# Refining a minibinder against a YjeF C-terminal domain-containing protein

The target was a YjeF C-terminal domain-containing protein from flowering plants (Mesangiospermae), or possibly one domain of it.

Target sequence: MHDRLISQLLLMGDGLFLITNNIGLVEDNSLAILTPNVYEYKRLVQKVLNCEVNEENASEQLTALCQKIGGVTIMRKGKADLISDGKKVTQVSTFGSPRRCGGQGDILSGSVAVFSSWARHFLLSNEQPKETSVNPMVLGCIAGSLLLRKAAALAFEKNKRSTVTTDIIEFLGQSLEDICPAGR

Starting binder sequence: RRLLRRVARVLIRRFGPRPIVNLARFMAENGLGLSEEEVEEIEENADENEEEFDEYFEELLEAID

In silico complex, binder last:
């Protein structure tokens, strides 16, 4: 359990370059989450699928990529985030992100690691998942995407071009309240 | 790396594990890949392992010092 959360943090950060050049490190690991940006995704598609990125069939290509690696979860970051574990694709464009600043990837990765770990504990706490159950890695990716997009939107609304990563972190609490008011 | 850990600390210490349950309800209501049945399953399982996860978080923080 503890080693898996640490491994997720490492895989999401600077490790994508190493993983692209040595895909065996994550093959068949259903707990692995990759959060490539545009350039990292391009290299991953080229290396694993031996083709170029195909925007006209982005969801099908992402699904095929996840299946080829062996059921890892991939969040392709962009104007909309595409998230897949090889079974289905979810698109998140909620709240928009009017401008990205440095460090957003680390905020996303940290949020995804925590949310996916919590989702896994809640979904698997009694028994192994059933075929109709939600993949906790996908759930964590959607949650992290929503939180980052809302927090970045609030930070940019207040700070415009001077927005830095610490501004975004300060809005995480308000973002959760806006999405999920405490009134249950 | 340091930023990643700071975000994890904020989420774990300030909010605990309940936000993922509340976000799952939001996801189902907004067509983001969850059915009502799946959200209800998550909500029913919501309380288990909260203390165990807090212990893991403290160990993680110590390991990254």
């Amino acid at each position: 359990m503890h080693d898996r959360l640490i491994s997720q943090l490492l895989l999401m950060g600077d490790g994508l370059f190493l993983i692209t050049n040595n895909i065996g490190l994550v093959e068949d690991n259903s707990l692995a989450i990759l959060t490539p940006n545009v350039y990292e995704y391009k290299r991953l598609v080229q290396k694993v699928l031996n083709c170029e990125v195909n925007e006209e069939n982005a969801s099908e290509q992402l699904t095929a990529l996840c299946q080829k690696i062996g059921g890892v979860t991939i969040m392709r970051k962009g104007k909309a985030d595409l998230i897949s574990d090889g079974k289905k694709v979810t698109q998140v464009s909620t709240f928009g992100s009017p401008r990205r600043c440095g460090g957003q990837g680390d905020i996303l990765s940290g949020s995804v690691a925590v949310f996916s770990s919590w989702a896994r504990h809640f979904l698997l706490s009694n028994e192994q998942p059933k075929e109709t159950s939600v993949n906790p890695m996908v759930l964590g990716c959607i949650a992290g995407s929503l939180l980052l997009r809302k927090a970045a939107a609030l930070a940019f609304e207040k700070n415009k071009r001077s927005t830095v990563t610490t501004d975004i972190i300060e809005f995480l609490g308000q973002s959760l309240e806006d999405i999920c008011p405490a009134g249950r | 790396r340091r930023l990643l850990r700071r975000v994890a600390r904020v989420l774990i210490r300030r909010f605990g594990p309940r936000p993922i349950v509340n976000l799952a309800r939001f996801m189902a209501e907004n067509g983001l890949g969850l059915s009502e049945e799946e959200v209800e399953e998550i909500e029913e399982n919501a309380d288990e392992n909260e203390e165990e996860f807090d212990e893991y978080f403290e160990e993680l923080l110590e390991a990254i010092d």

The site was a largely helical, hydrophobic surface. The 65-residue binder laid its first helix along target G110, V114 and I169, its second against target L139, L146 and C180, and its third beside target W118 and H121.

All structures and binding outcomes here were predicted by computation, and none came from an assay. Each mutant was made from and compared with the incumbent, the best design so far, and its substitutions were carried forward only if it became the new incumbent.

## 1. L11I

In the L11I mutant, predicted recognition of the target was intact. On the first helix, isoleucine kept leucine's contacts with target S111, V114 and F115 and added L147, suggesting that either aliphatic shape fitted.

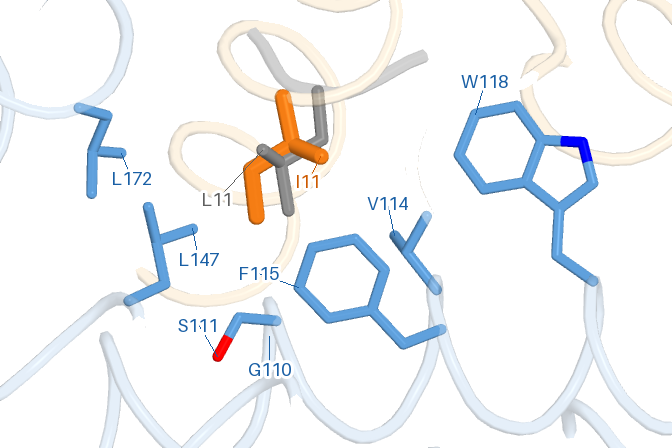
L11I (old side chain gray, new orange) is shown among target residues (blue) including S111, V114, F115 and L147. Throughout, dashed lines are the polar contacts of just the one model drawn; the description keeps to bonds found in a majority of the models.

## 2. F26I and E48Q

F26I with E48Q appeared to impair modelled binding. The second-helix phenylalanine had rested against target F95, L146 and I179, whereas isoleucine met C180 and R184 instead. Binder position 48 made no lasting contact either way, so leaving that hydrophobic patch was the likelier cause.

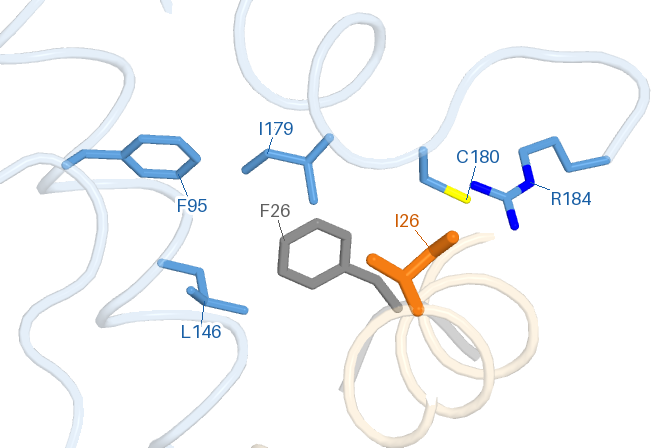
F26I is shown with target F95, L146, I179, C180 and R184.

## 3. L3M, L11F and N49V

With L3M, L11F and N49V present, the binder's hold was predicted to loosen. Binder M3 left target G103 and T165 for I107 and I169, F11 exchanged target S111 for L147 and L176, and V49 reached target F122. The bulkier ring may have unsettled the first helix, but its effect was not isolated.

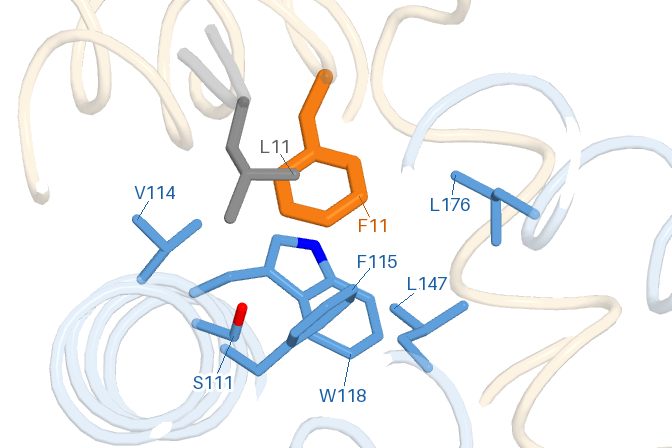
L11F is shown with target S111, V114, F115, L147 and L176.

## 4. P19R

In the P19R mutant, predicted recognition was better, making it the incumbent. Proline, early in the second helix, had touched only target L176. Arginine kept that contact, reached target C180 and A182, formed a salt bridge with E177 and hydrogen-bonded to the C180 backbone. Its long, positively charged side chain probably suited this acidic edge of the site.

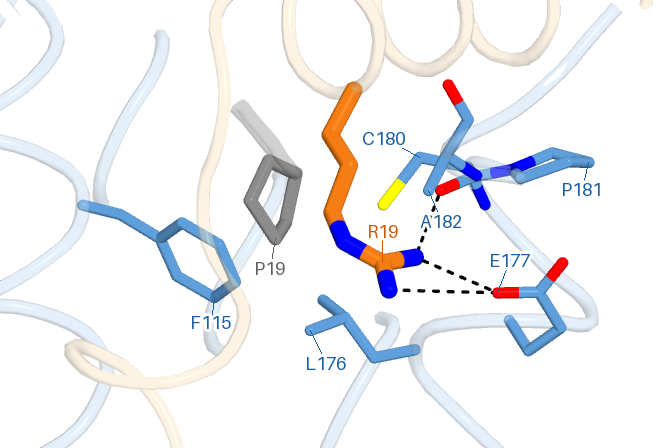
P19R is shown with target L176, E177, C180 and A182.

## 5. E41D, N49M and E52Q

E41D, N49M and E52Q together appeared to have no effect on computed binding. On the third helix, D41 and Q52 lost hydrogen bonds to target T132 and S125, respectively, while M49 kept target F122 and added S125. Those bonds may have been worth little, or the methionine compensated.

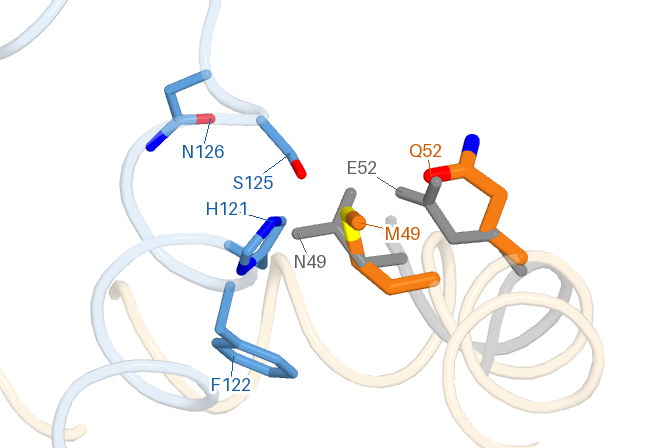
N49M and E52Q are shown with target H121, F122 and S125.

## 6. E41H

With E41H present, the binder's grip was expected to hold. Glutamate had hydrogen-bonded to target T132, whereas histidine only grazed T132 and N126, again suggesting a dispensable bond.

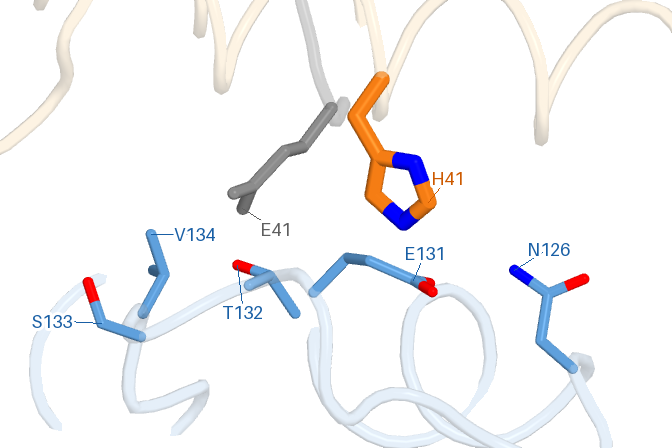
E41H is shown with target N126 and T132.

## 7. L3F, R6H and L60V

In the mutant carrying L3F, R6H and L60V, modelled recognition was about the same. Binder F3 kept leucine's contacts and added target T166, H6 stayed on target I169, and position 60 remained marginal. Extra contact did not guarantee a gain.

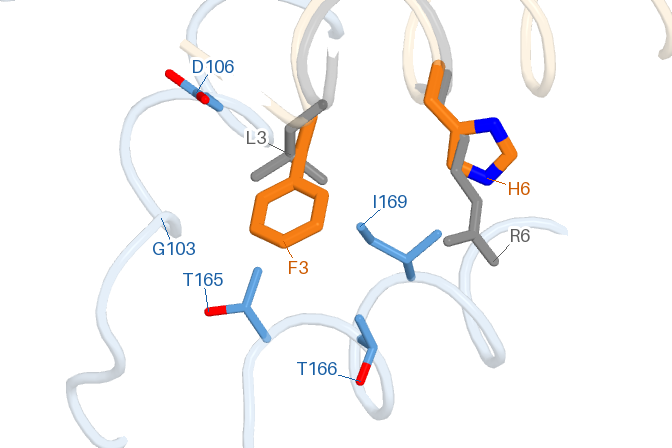
L3F and R6H are shown with target D106, T165, T166 and I169.

## 8. N49Y

N49Y appeared to leave predicted binding unchanged. Tyrosine lay against target F122 as asparagine had, and its ring found no additional partner.

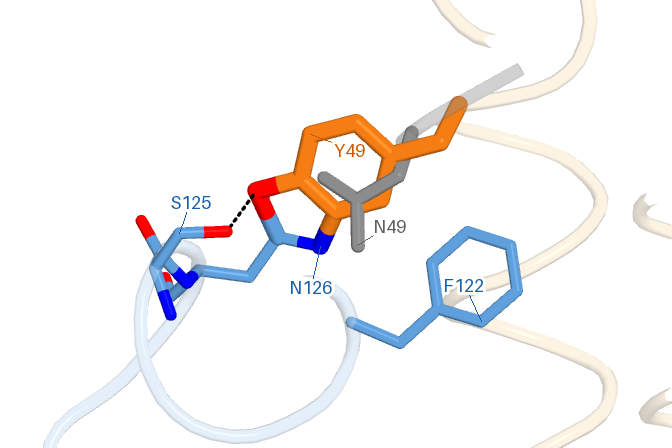
N49Y is shown with target F122, S125 and N126.

## 9. L11R, R19L and F53L

With L11R, R19L and F53L present, the hold was predicted to loosen greatly. The binder could not be placed reliably, so its new contacts were unknown. Plausibly, R11 brought charge to hydrophobic target V114 and L147, while L19 could not pair with target E177 and L53 offered target W118 less surface.

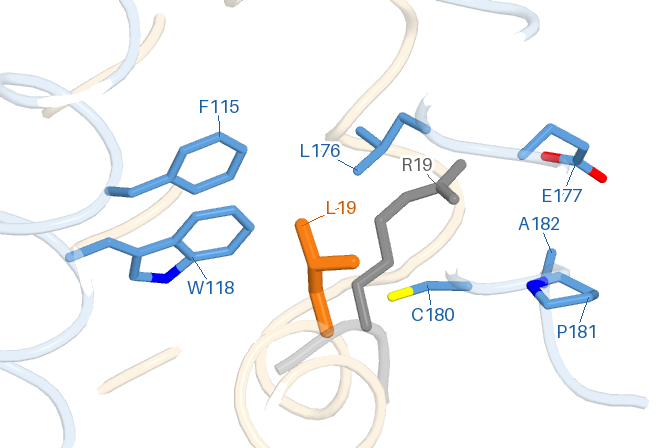
R19L is shown with target L176, E177 and C180.

## 10. P17G, A46L and Y56H

In the mutant carrying P17G, A46L and Y56H, computed recognition was poorer. Binder L46 lost alanine's contact with target F122. H56 reached that residue but gave up target W118 and a hydrogen bond to the S117 backbone. Glycine may also have made the start of the second helix too flexible.

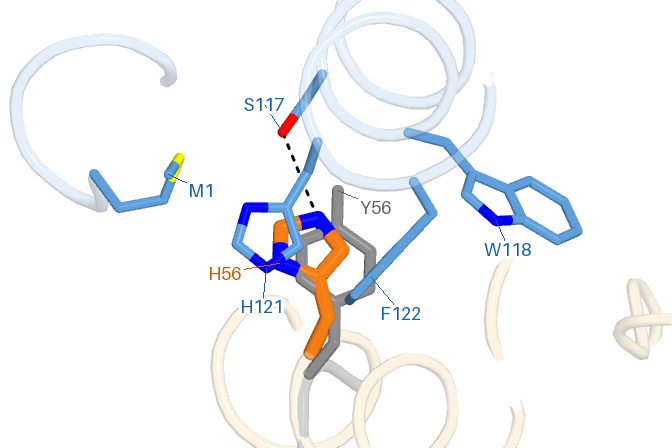
Y56H is shown with target M1, S117, W118, H121 and F122.

## 11. R14T, R18S and F53L

R14T, R18S and F53L together appeared to impair predicted binding. Binder T14 lost target G173, position 53 moved from target W118 to F122, and the already peripheral position 18 lost touch. Shorter side chains probably covered the site less well.

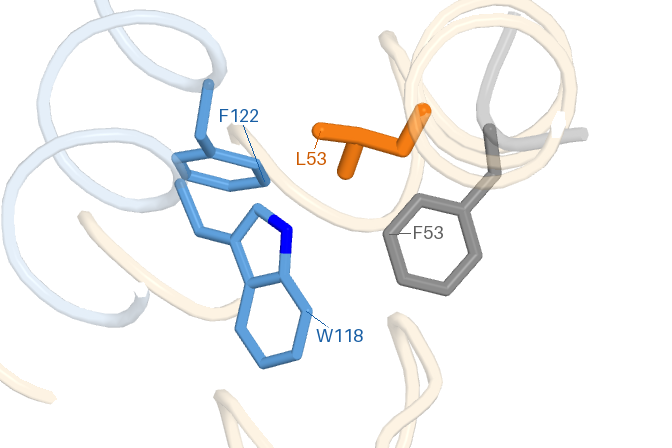
F53L is shown with target W118 and F122.

## 12. L32N, E41H and Y56W

With L32N, E41H and Y56W present, the modelled hold loosened sharply. In a binder loop, polar N32 kept target I142 but lost L146. W56 stayed against target W118 and H121 but lost M1 and the hydrogen bonds to S117. Since E41H alone had been neutral, suspicion fell on these two substitutions.

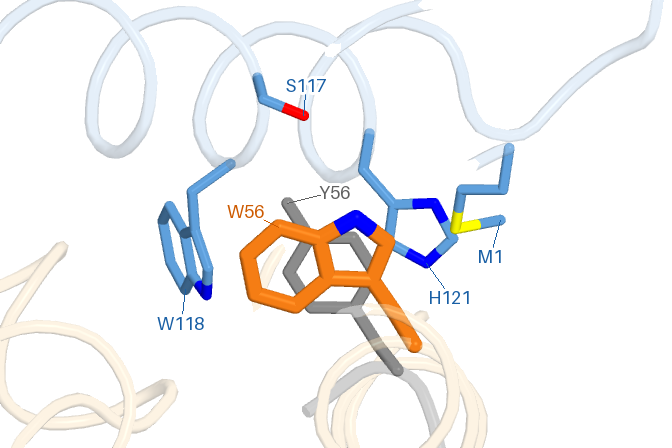
Y56W is shown with target M1, S117, W118 and H121.

## 13. F15L, N45I and Y56F

In the mutant carrying F15L, N45I and Y56F, predicted recognition was better, and it became the incumbent. Binder L15 kept target F115 but shed V114, W118 and L176, while I45 offered target F122 a nonpolar partner in place of asparagine. F56 lost tyrosine's hydrogen bonds yet nestled against target S117, W118, H121 and F122. Hydrophobic matching may have helped, though no substitution could be credited alone.

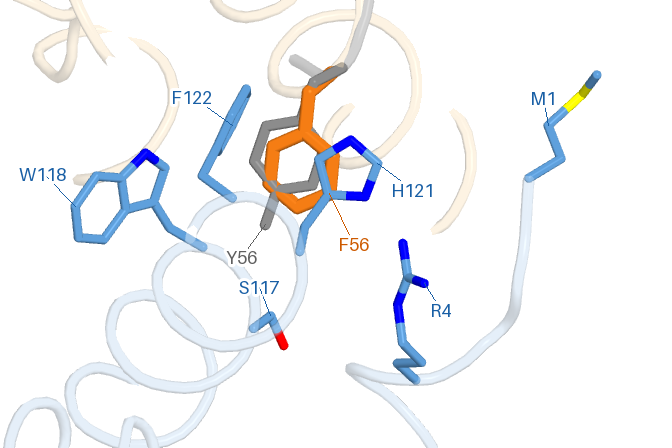
Y56F is shown with target S117, W118, H121 and F122.

## 14. R14H, I20F and I64V

R14H, I20F and I64V together appeared to impair computed binding severely. Binder H14 retained target G173 and L176, but F20, on the second helix, left target W118 for A119 and L139, and V64 lost target L5. The first helix also lost target L9 and V114, hinting at a shifted fit.

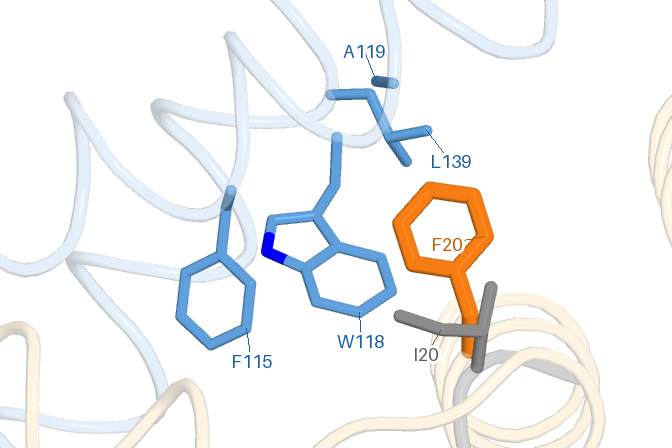
I20F is shown with target F115, W118, A119 and L139.

## 15. I20F

With I20F alone, the hold was predicted to loosen, though less than in the preceding mutant. Phenylalanine kept target W118 and added A119, L123 and L139, while binder L11, N49 and F56 each lost a partner. The ring may have been too bulky, disturbing packing elsewhere.

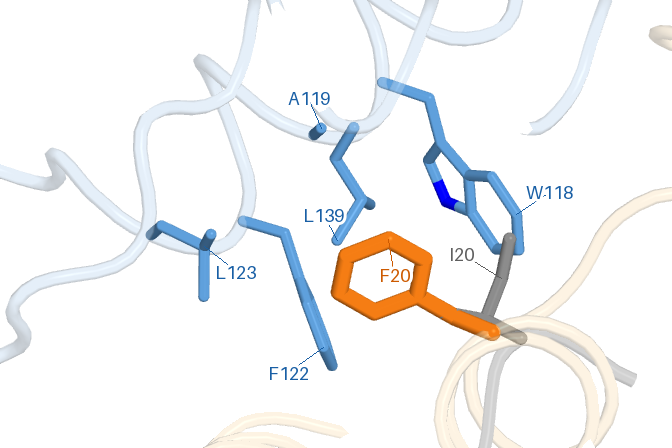
I20F is shown with target W118, A119, L123 and L139.

## 16. R14E and F53Y

In the mutant carrying R14E and F53Y, modelled recognition was poorer. Binder E14 lost target G173, Y53 retained target W118 and F122, and binder E52 lost its hydrogen bond to target H121. Either the charge reversal or a hydroxyl among aromatic rings could have been costly; the contacts did not settle which.

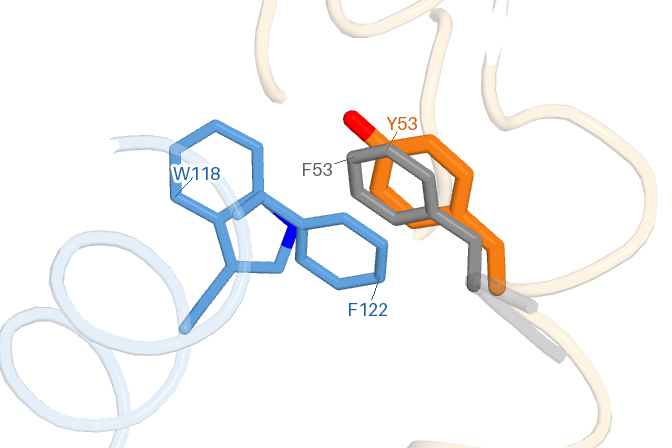
F53Y is shown with target W118 and F122.

## 17. R19K, E52D and F57L

R19K, E52D and F57L together appeared to weaken predicted binding. Lysine preserved the salt bridge to target E177 but not the hydrogen bond to the C180 backbone, which arginine's broader tip could supply simultaneously. Binder D52 also lost its hydrogen bond to target H121, and L57 left target W118, so the cause remained uncertain.

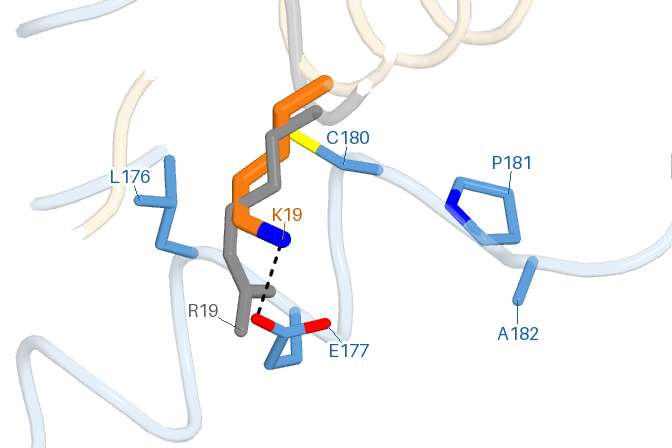
R19K is shown with target L176, E177 and C180.

## 18. I42F and F57K

With I42F and F57K present, the hold was predicted to tighten, and this mutant became the incumbent. On the third helix, I42 had only brushed target W118 and L123, whereas phenylalanine settled against F122, L123 and L139. Binder K57 kept target W118. Filling a hydrophobic gap was a plausible explanation, although neither substitution was tested alone.

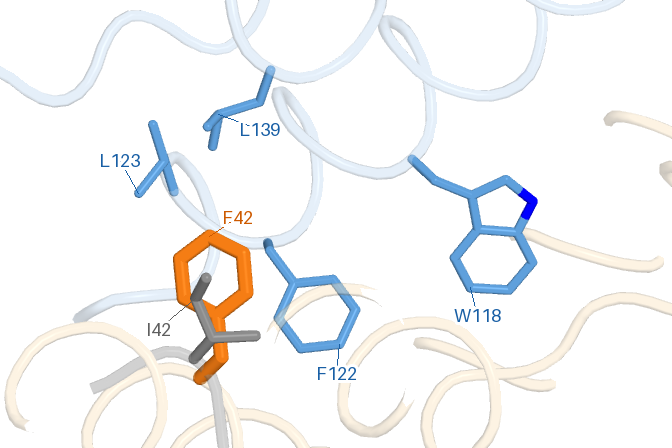
I42F is shown with target W118, F122, L123 and L139.

## What this target wanted

The best design carried F15L, P19R, I42F, N45I, Y56F and F57K. Its interface was modelled confidently, and its predicted binding was far better than at the start.

Final binder sequence: RRLLRRVARVLIRRLGPRRIVNLARFMAENGLGLSEEEVEEFEEIADENEEEFDEFKEELLEAID

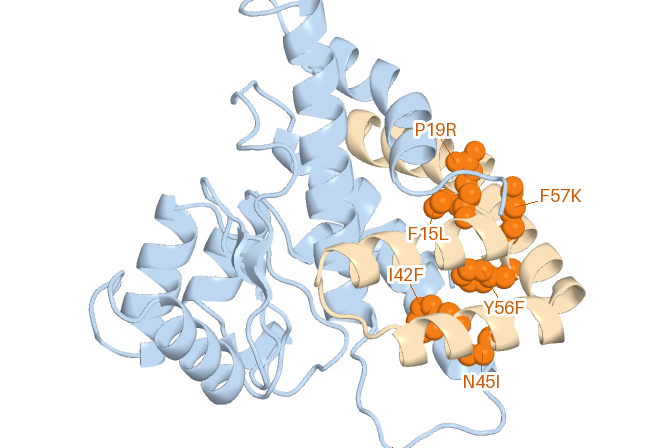
The final complex is shown with the target pale blue, the binder pale orange and the substituted side chains as orange spheres.

The predictions favored a broad hydrophobic interface with polar edges. Aliphatic binder residues 4, 7, 11 and 12 lined the target helix around G110 and V114, while binder L23, F26 and L32 covered the region around target A143, L146 and I179. Phenylalanines at binder positions 42, 53 and 56 surrounded target W118 and F122. The clearest single preference was arginine at binder position 19, which engaged both target E177 and the C180 backbone. Binder positions 41 and 49 tolerated change.

The predictions disfavored enlarging binder I20 to phenylalanine. Less certainly, because these substitutions came in combinations, they argued against charge or an aromatic ring at binder position 11, a polar residue at 32, histidine or tryptophan at 56, replacing arginine at 14 or 19, and removing the rings at 26 or 53.